# Point mutants of a minibinder against a Microbacterium LppP/LprE lipoprotein

The target is the LppP/LprE lipoprotein from Microbacterium.

Target sequence: MTPIEARDQTNSVLDGTIAAAGAADWVRDRNGSPIPEECTVDGAGGVTFGHGAYARVSGDDPSADAQRVADYWTSIGIETRIVNDPTPTVFGRGGPVNAISFGTAPGYTISLGGVCVPGDPFDYYDDIPTPAPSS

Starting binder sequence: SKRIVMEILGENSKDGEYAAQVWYNDETKTFEIFIVKEDGTTLVIILDKNKNYIVFYNGKLVYSLPEDDSKVVEEVLKKVIKRFF

Predicted complex (target, then binder):
Amino acid sequence: MTPIEARDQTNSVLDGTIAAAGAADWVRDRNGSPIPEECTVDGAGGVTFGHGAYARVSGDDPSADAQRVADYWTSIGIETRIVNDPTPTVFGRGGPVNAISFGTAPGYTISLGGVCVPGDPFDYYDDIPTPAPSS
Amino acid sequence: SKRIVMEILGENSKDGEYAAQVWYNDETKTFEIFIVKEDGTTLVIILDKNKNYIVFYNGKLVYSLPEDDSKVVEEVLKKVIKRFF
């Protein structure tokens, strides 16, 4: 898997998780741009992509939303665990991610660490703002 | 008014993963940090602008923490302070 494929997978899993969670007015961290970070794979330098989002409007049924998120993660090969007390939080690892979480209180949040692949984080760092499209 | 300002996903080597939400309370000028560990432990940290803080451990205000929970609090505080101070 290339670093670009790993970055795209991180975005895909985040988008699918948002869809499963429901709620409304999701804000993706860094406007949807995953953050490249250093990691180690097989004793060598690698890159992983961190990502996240939060909803401005939570869902009415956090337990049902958490179950849909867990079912989605299981369907794509992520090992899942739900912590229900005092409020639902879903933890996932493996498959297309290193780790991922979905929290429901005080607000809905998703935090994701991508798989570590061979590469250099500096080759994938996107600090240059993209000009706004014409309206 | 309160707003979320940061999400954290971390690893405690003995207890698995934890997830945190960092909120900022504009009225009290404090960070409110809500942590859920994979084992079901909850931690809430109230952190002020002078880096003073208090911790609620499973809903109860505490003076000290078990070693693994103290490490989670230290890691989260380090990240929040690095980001916002």
């Amino acid at each position: 898997m290339t670093p670009i494929e790993a970055r795209d997978q991180t975005n895909s899993v985040l988008d699918g998780t948002i869809a499963a969670a429901g709620a409304a007015d999701w804000v993706r961290d860094r406007n949807g741009s995953p953050i490249p970070e250093e990691c180690t794979v097989d004793g060598a330098g690698g890159v992983t992509f961190g990502h996240g989002a939060y909803a401005r409007v939570s869902g009415d049924d956090p337990s049902a939303d958490a179950q849909r998120v867990a079912d989605y993660w299981t369907s794509i090969g992520i090992e899942t665990r739900i912590v229900n007390d005092p409020t639902p939080t879903v933890f996932g690892r493996g498959g297309p991610v290193n780790a991922i979480s979905f929290g429901t209180a005080p607000g809905y949040t998703i935090s994701l660490g991508g798989v570590c692949v061979p590469g250099d984080p500096f080759d994938y760092y996107d600090d240059i703002p993209t000009p706004a499209p014409s309206s | 008014s309160k707003r979320i300002v940061m999400e954290i996903l971390g690893e405690n080597s003995k207890d698995g993963e934890y997830a945190a939400q960092v909120w900022y309370n504009d009225e009290t000028k404090t960070f409110e940090i809500f942590i859920v560990k994979e084992d079901g432990t909850t931690l809430v940290i109230i952190l002020d602008k002078n880096k003073n803080y208090i911790v609620f451990y499973n809903g109860k205000l505490v003076y000290s923490l078990p070693e693994d929970d103290s490490k989670v609090v230290e890691e989260v505080l380090k990240k929040v302070i690095k980001r916002f101070f």

All structures and mutation effects here are inferred from computational predictions, not measured.

## 1. I4L

If you make I4L in the starting binder, which is the first template, predicted binding stays put. I4, on the binder's first strand, rests against target Y54. Leucine keeps that contact and also reaches target T109, while binder Q21 picks up target P106. Either aliphatic side chain appears to serve here, and the template keeps I4.

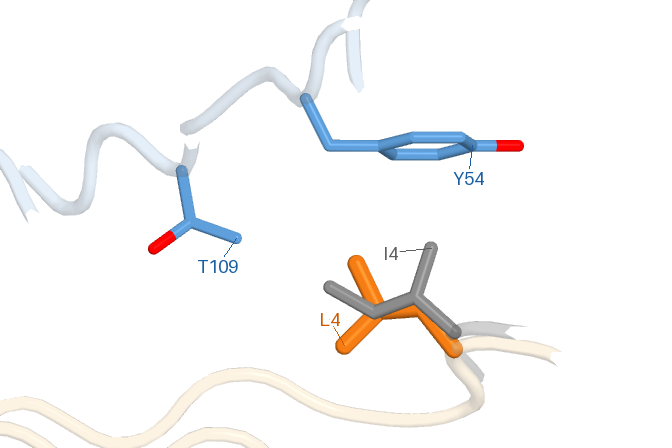
I4L beside target Y54 and T109, with the old side chain gray, the new one orange and target residues blue. Dashes in these pictures mark polar contacts in a single prediction; only those that persist from model to model count as bonds in the text.

## 2. Q21F

Relative to the template, Q21F is predicted to strongly disfavor complex formation. Binder Q21, on strand 2, hydrogen bonds to target T109 and to the backbone of target loop residues A105 and G107. Phenylalanine lies against target G103 and T109, but its ring cannot make those bonds. Nonpolar contact seems a poor exchange for them, even with binder I4 now touching T109. The mutation is dropped.

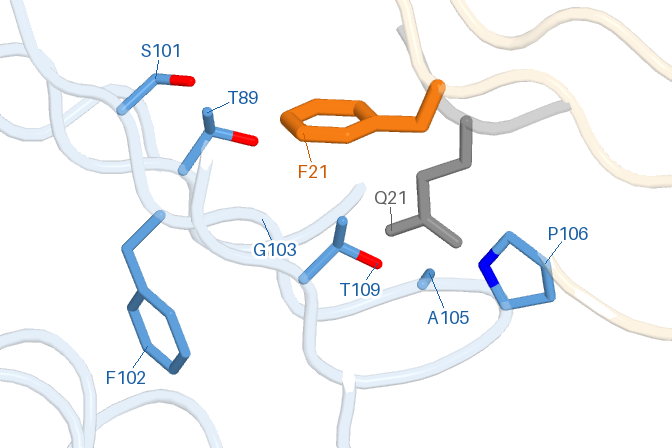
Q21F among target residues including G103, A105, P106 and T109.

## 3. K37T

For this binder, K37T is computed to be binding-neutral. Lysine at this strand 3 position only grazes target V83 and F91, and threonine does the same. Neither the long side chain nor its positive charge appears to matter much to the interface. The template is unchanged.

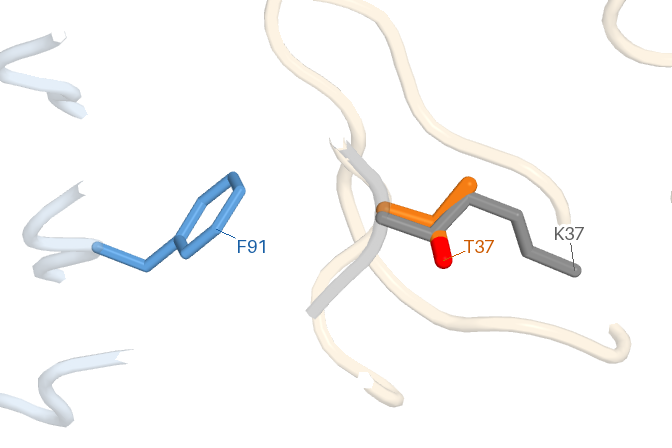
K37T shown with target F91.

## 4. T30S

The model says T30S leaves the interface intact. Neither threonine nor serine at this strand 3 position holds a lasting contact with the target, so losing a methyl group plausibly costs little. Binder I4 gains a contact with target T109, without evident benefit. T30 stays.

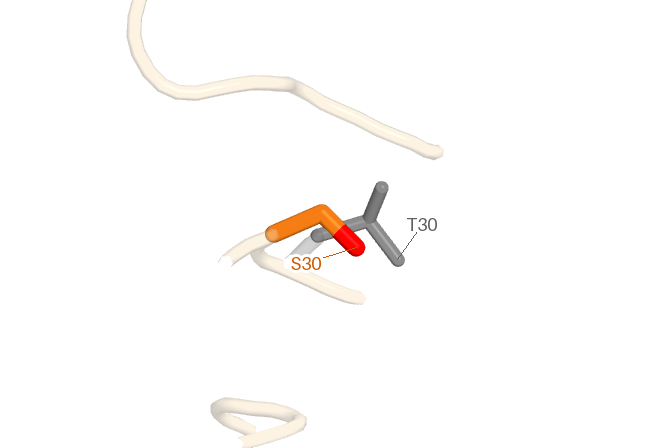
T30S on the binder, with no target residue near enough to draw.

## 5. Y18L

On this prediction, Y18L would make binding much weaker. Binder Y18, on strand 2, only brushes target F91, yet the leucine mutant cannot be placed reliably on the target. The direct contacts do not explain so large a loss. The tyrosine may support the binder's own fold and so help position the strand. The template keeps Y18.

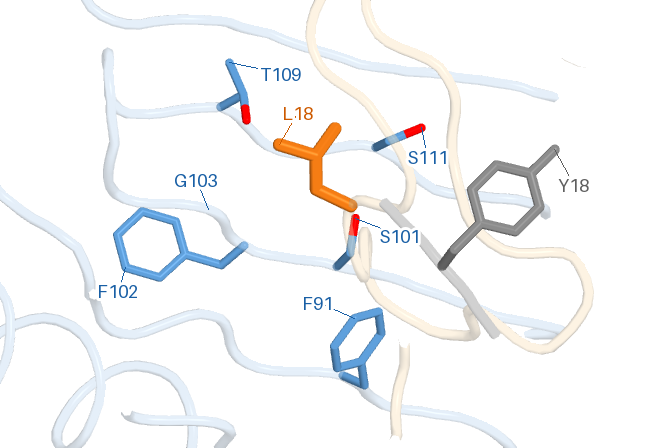
Y18L laid onto the template's pose, with target residues including F91, S101 and S111.

## 6. W23S

Introducing W23S is expected to lower binding sharply. Binder W23, on strand 2, sits against target P106, a favorable kind of pairing between an aromatic face and a proline ring. Serine makes no lasting contact with the target.

Other contacts appear, including a backbone hydrogen bond from binder L9 to target S111 and packing between binder Q21 and target P106. They apparently cannot replace the broad indole surface, and the mutation is dropped.

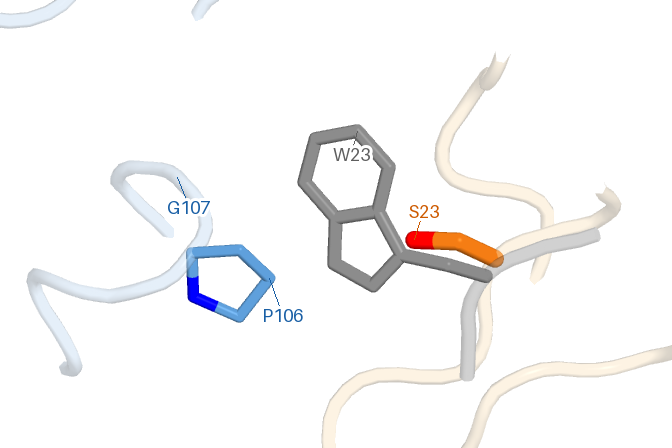
W23S beside target P106 and G107.

## 7. L9W

If you make L9W, modelled binding goes down steeply. Binder L9, on strand 1, nestles against A99, I100 and S111 of the target's strands. With tryptophan, the prediction settles on no dependable binding arrangement. The likely reason is that a site suited to leucine lacks room for a large, rigid ring system. L9 stays.

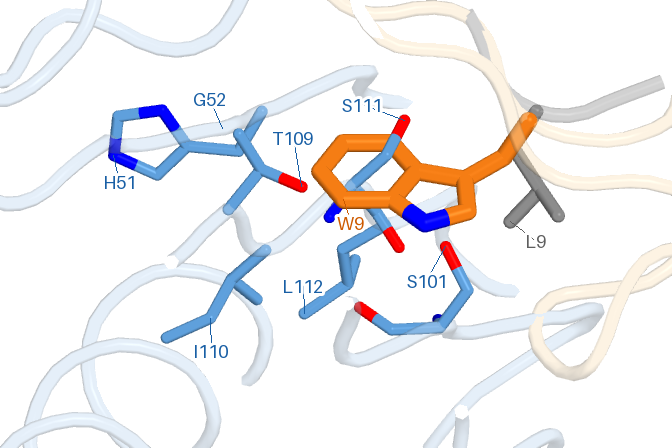
L9W laid onto the template's pose, with target residues including S101, T109 and S111.

## 8. Y18V

Relative to the template, Y18V seems in the model to strongly disfavor complex formation. As with leucine, the light touch of binder Y18 on target F91 gives way to an uncertain placement of the whole binder. Valine generally suits strands, so strand preference alone is unlikely to be the issue. Both mutants suggest a structural role for the tyrosine that its target contacts do not reveal, and Y18 is retained.

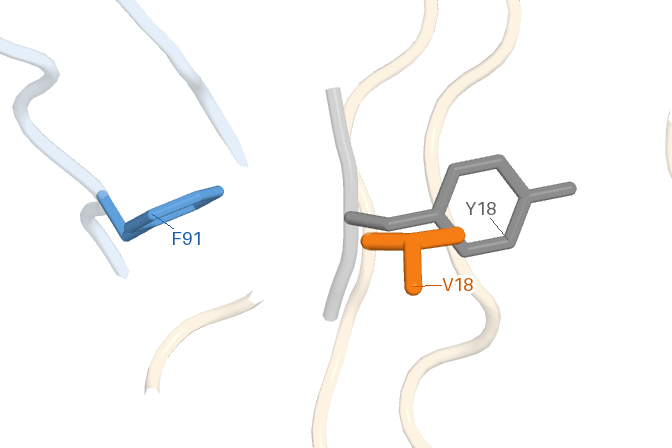
Y18V shown with target F91.

## 9. A19R

For this binder, A19R is predicted to hinder binding severely. Binder A19, on strand 2, sets its methyl group against target F91, whereas the arginine mutant has no reliable docked position. If the two sheets approach closely here, a long, charged side chain would be hard both to fit and to keep solvated. The template keeps A19.

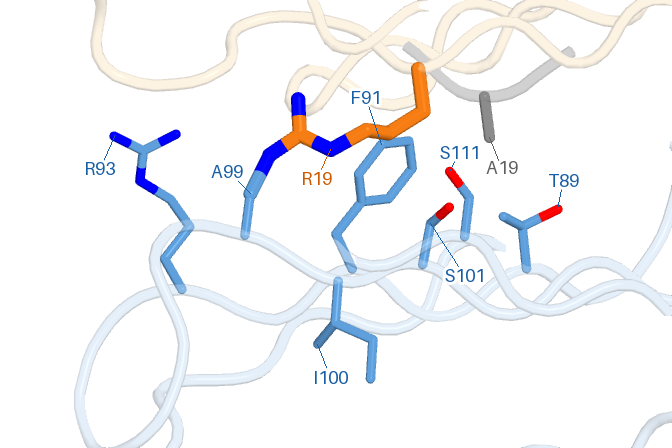
A19R among target residues including F91, R93, A99 and S101.

## 10. Q21L

The model says Q21L greatly weakens the interface. Leucine is close to glutamine in size, but lacks the amide that bonds to target A105, G107 and T109, and the mutant yields no trustworthy complex. Taken with Q21F, this suggests that filling the space with a nonpolar group is not enough. Q21 stays.

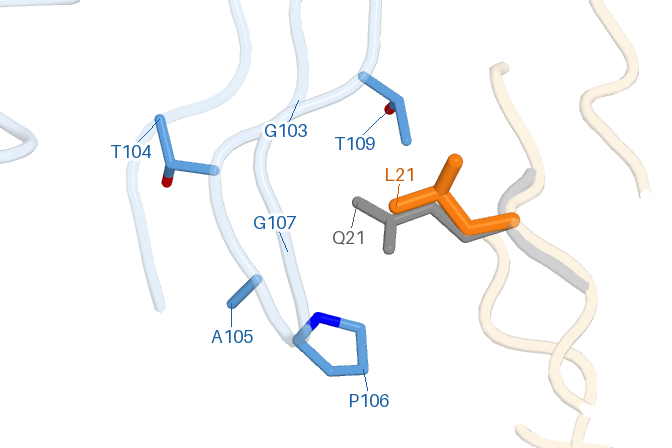
Q21L laid onto the template's pose, with target residues including A105, P106, G107 and T109.

## 11. A19I

On this prediction, A19I would make binding far weaker. Alanine fits against target F91, but with isoleucine the binder's position becomes uncertain. Because a hydrophobic replacement fares as poorly as a charged one, bulk is the likeliest shared cause. The template is unchanged.

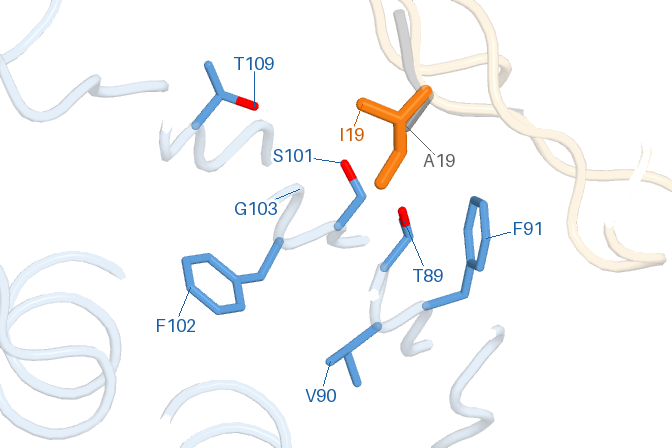
A19I laid onto the template's pose, with target residues including T89, F91 and S101.

## 12. E7K

Introducing E7K is expected to raise binding. Binder E7, on strand 1, touches target T109 but holds its negative charge close to target D29. Lysine forms a salt bridge with D29, keeps the T109 contact and also lies along target G52 and A53. Turning a repulsion into an attraction probably accounts for the gain, perhaps helped by the added packing. This mutant becomes the template.

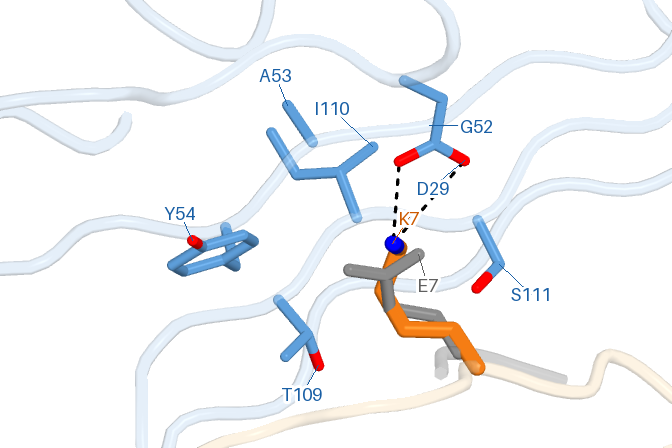
E7K with target residues including D29, G52, A53 and T109.

## 13. I8H

If you make I8H in the new template, predicted binding goes down. Binder I8, on strand 1, only skims target S111. Histidine hydrogen bonds to target D29 and S111 and presses against T109 and S111.

However, the binder shifts on the target: its K7 loses both the salt bridge to D29 and the contact with G52, and its I4 leaves target Y54. The new bonds seem to be worth less than the interactions they displace. The template keeps I8.

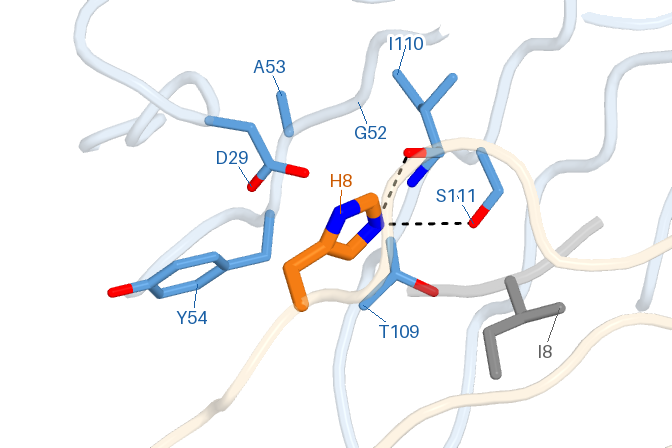
I8H with the old binder laid onto the new pose, near target residues including D29, T109 and S111.

## 14. D15G

Relative to the template, D15G seems to leave modelled complex formation unaffected. Binder D15 lies in a loop with no persistent target contact, and glycine there only just reaches target R93. This loop position appears to tolerate losing its side chain and charge. The mutation is not carried forward.

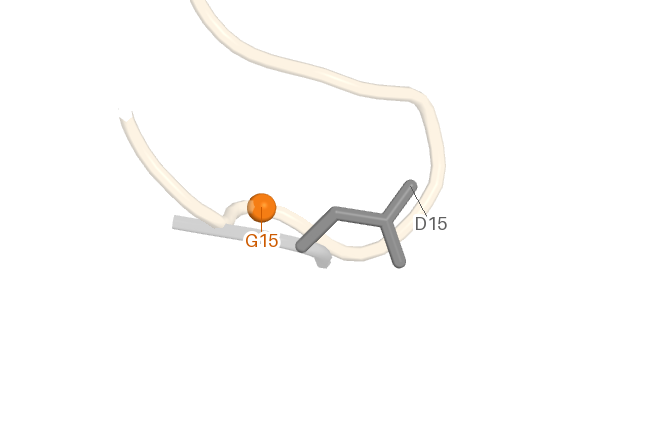
D15G on the binder, with no target residue close enough to show.

## 15. E17L

For this binder, E17L is computed to help binding. Binder E17, on strand 2, contacts target F91. Leucine keeps that contact and extends to target R93 and A99. An aromatic ring, a methyl group and the aliphatic part of an arginine plausibly suit leucine better than they suit a carboxylate.

Elsewhere, binder E11 gains a salt bridge with target R93 and binder T42 meets target D85, so part of the benefit may be indirect. The template now carries E7K and E17L.

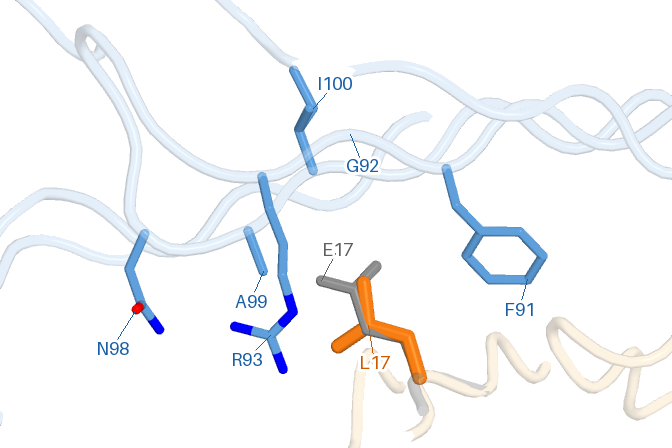
E17L with target residues including F91, R93 and A99.

## 16. Q21A

The model says Q21A weakens the interface. In this template, binder Q21 hydrogen bonds to target A105, G107 and T109 and leans on P106 and T109. Alanine retains only a faint touch on T109, although binder W23 gains contact with target G107. Loss of the amide is again the probable cause, and Q21 is kept.

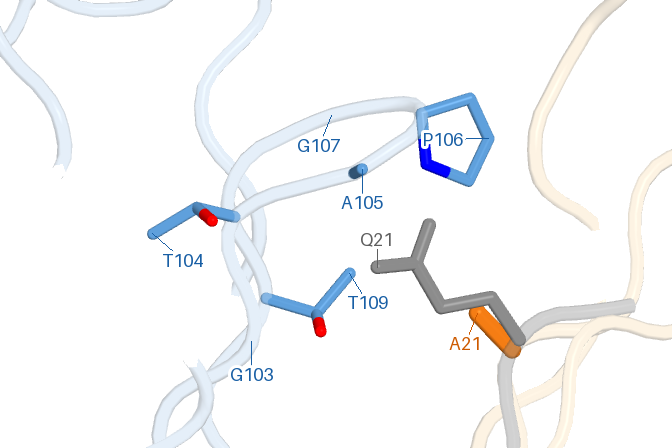
Q21A beside target residues including A105, P106, G107 and T109.

## 17. D39N

On this prediction, D39N would make binding essentially no different. Neither aspartate nor asparagine at this binder loop position stays in contact with the target, so the charge probably has little bearing on the interface. The template is unchanged.

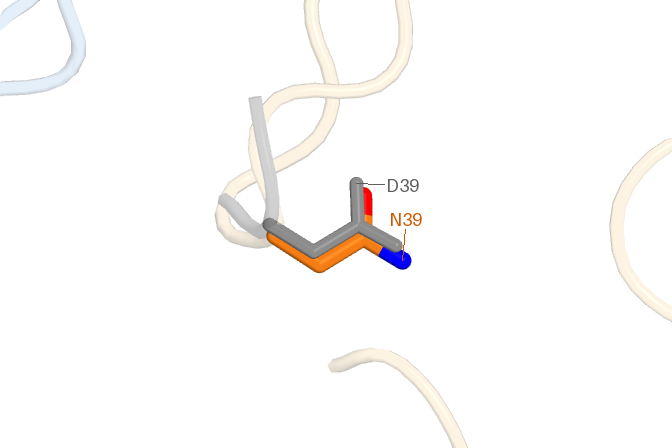
D39N on the binder, with no target residue within drawing range.

## 18. Q21T

Introducing Q21T is predicted to lower binding greatly. Threonine hardly reaches target T109 and makes none of glutamine's hydrogen bonds to the target. Binder T42 also trades target D85 for P86. Polarity alone seems insufficient, since the position apparently needs both glutamine's reach and its amide. The mutation is dropped.

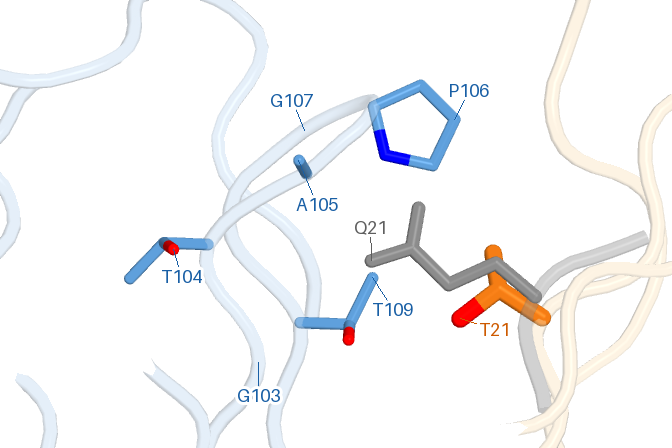
Q21T beside target residues including A105, P106, G107 and T109.

## The best design and what the target wants

The best design of the series carries E7K and E17L. Its predicted binding is far better than the starting binder's, and its interface is modelled with confidence.

Final binder sequence: SKRIVMKILGENSKDGLYAAQVWYNDETKTFEIFIVKEDGTTLVIILDKNKNYIVFYNGKLVYSLPEDDSKVVEEVLKKVIKRFF

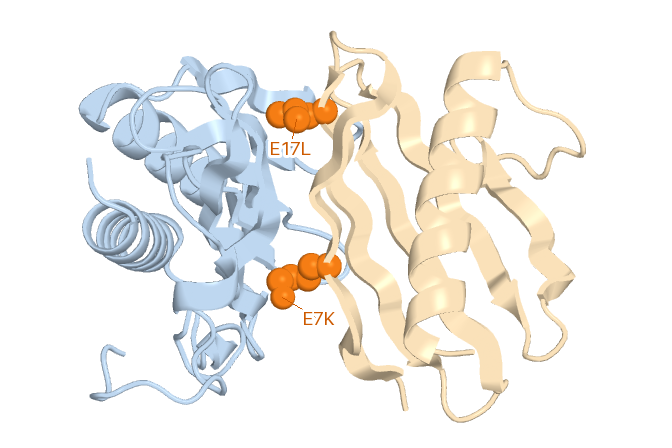
The whole final complex, with the target pale blue, the binder pale orange and the side chains changed by E7K and E17L as orange spheres.

The predictions favor a binder whose strands cover the target's sheet and engage its A105 to G107 loop. At that loop they favor glutamine at binder position 21, bonding to the loop backbone and to target T109, with binder aromatics W23 and F34 against target P106. Around target F91 they favor a hydrophobic leucine at binder position 17 and a small alanine at 19. Binder V36 and E38 also touch F91, though these, like F34, are untested by mutation.

On binder strand 1, the predictions favor a positive charge at position 7 facing target D29, leucine at 9 against target A99, I100 and S111, and either isoleucine or leucine at 4 against target Y54. Binder E11, also untested, pairs with target R93. The mutations tried at binder positions 15, 30, 37 and 39 make little difference.

The predictions disfavor an acidic side chain beside target D29, added bulk at binder positions 9 and 19, and loss of the Q21 amide or the W23 ring. They also disfavor aliphatic replacements for binder Y18, despite its slight contact with the target, and new hydrogen bonds that come at the cost of the salt bridge between binder K7 and target D29.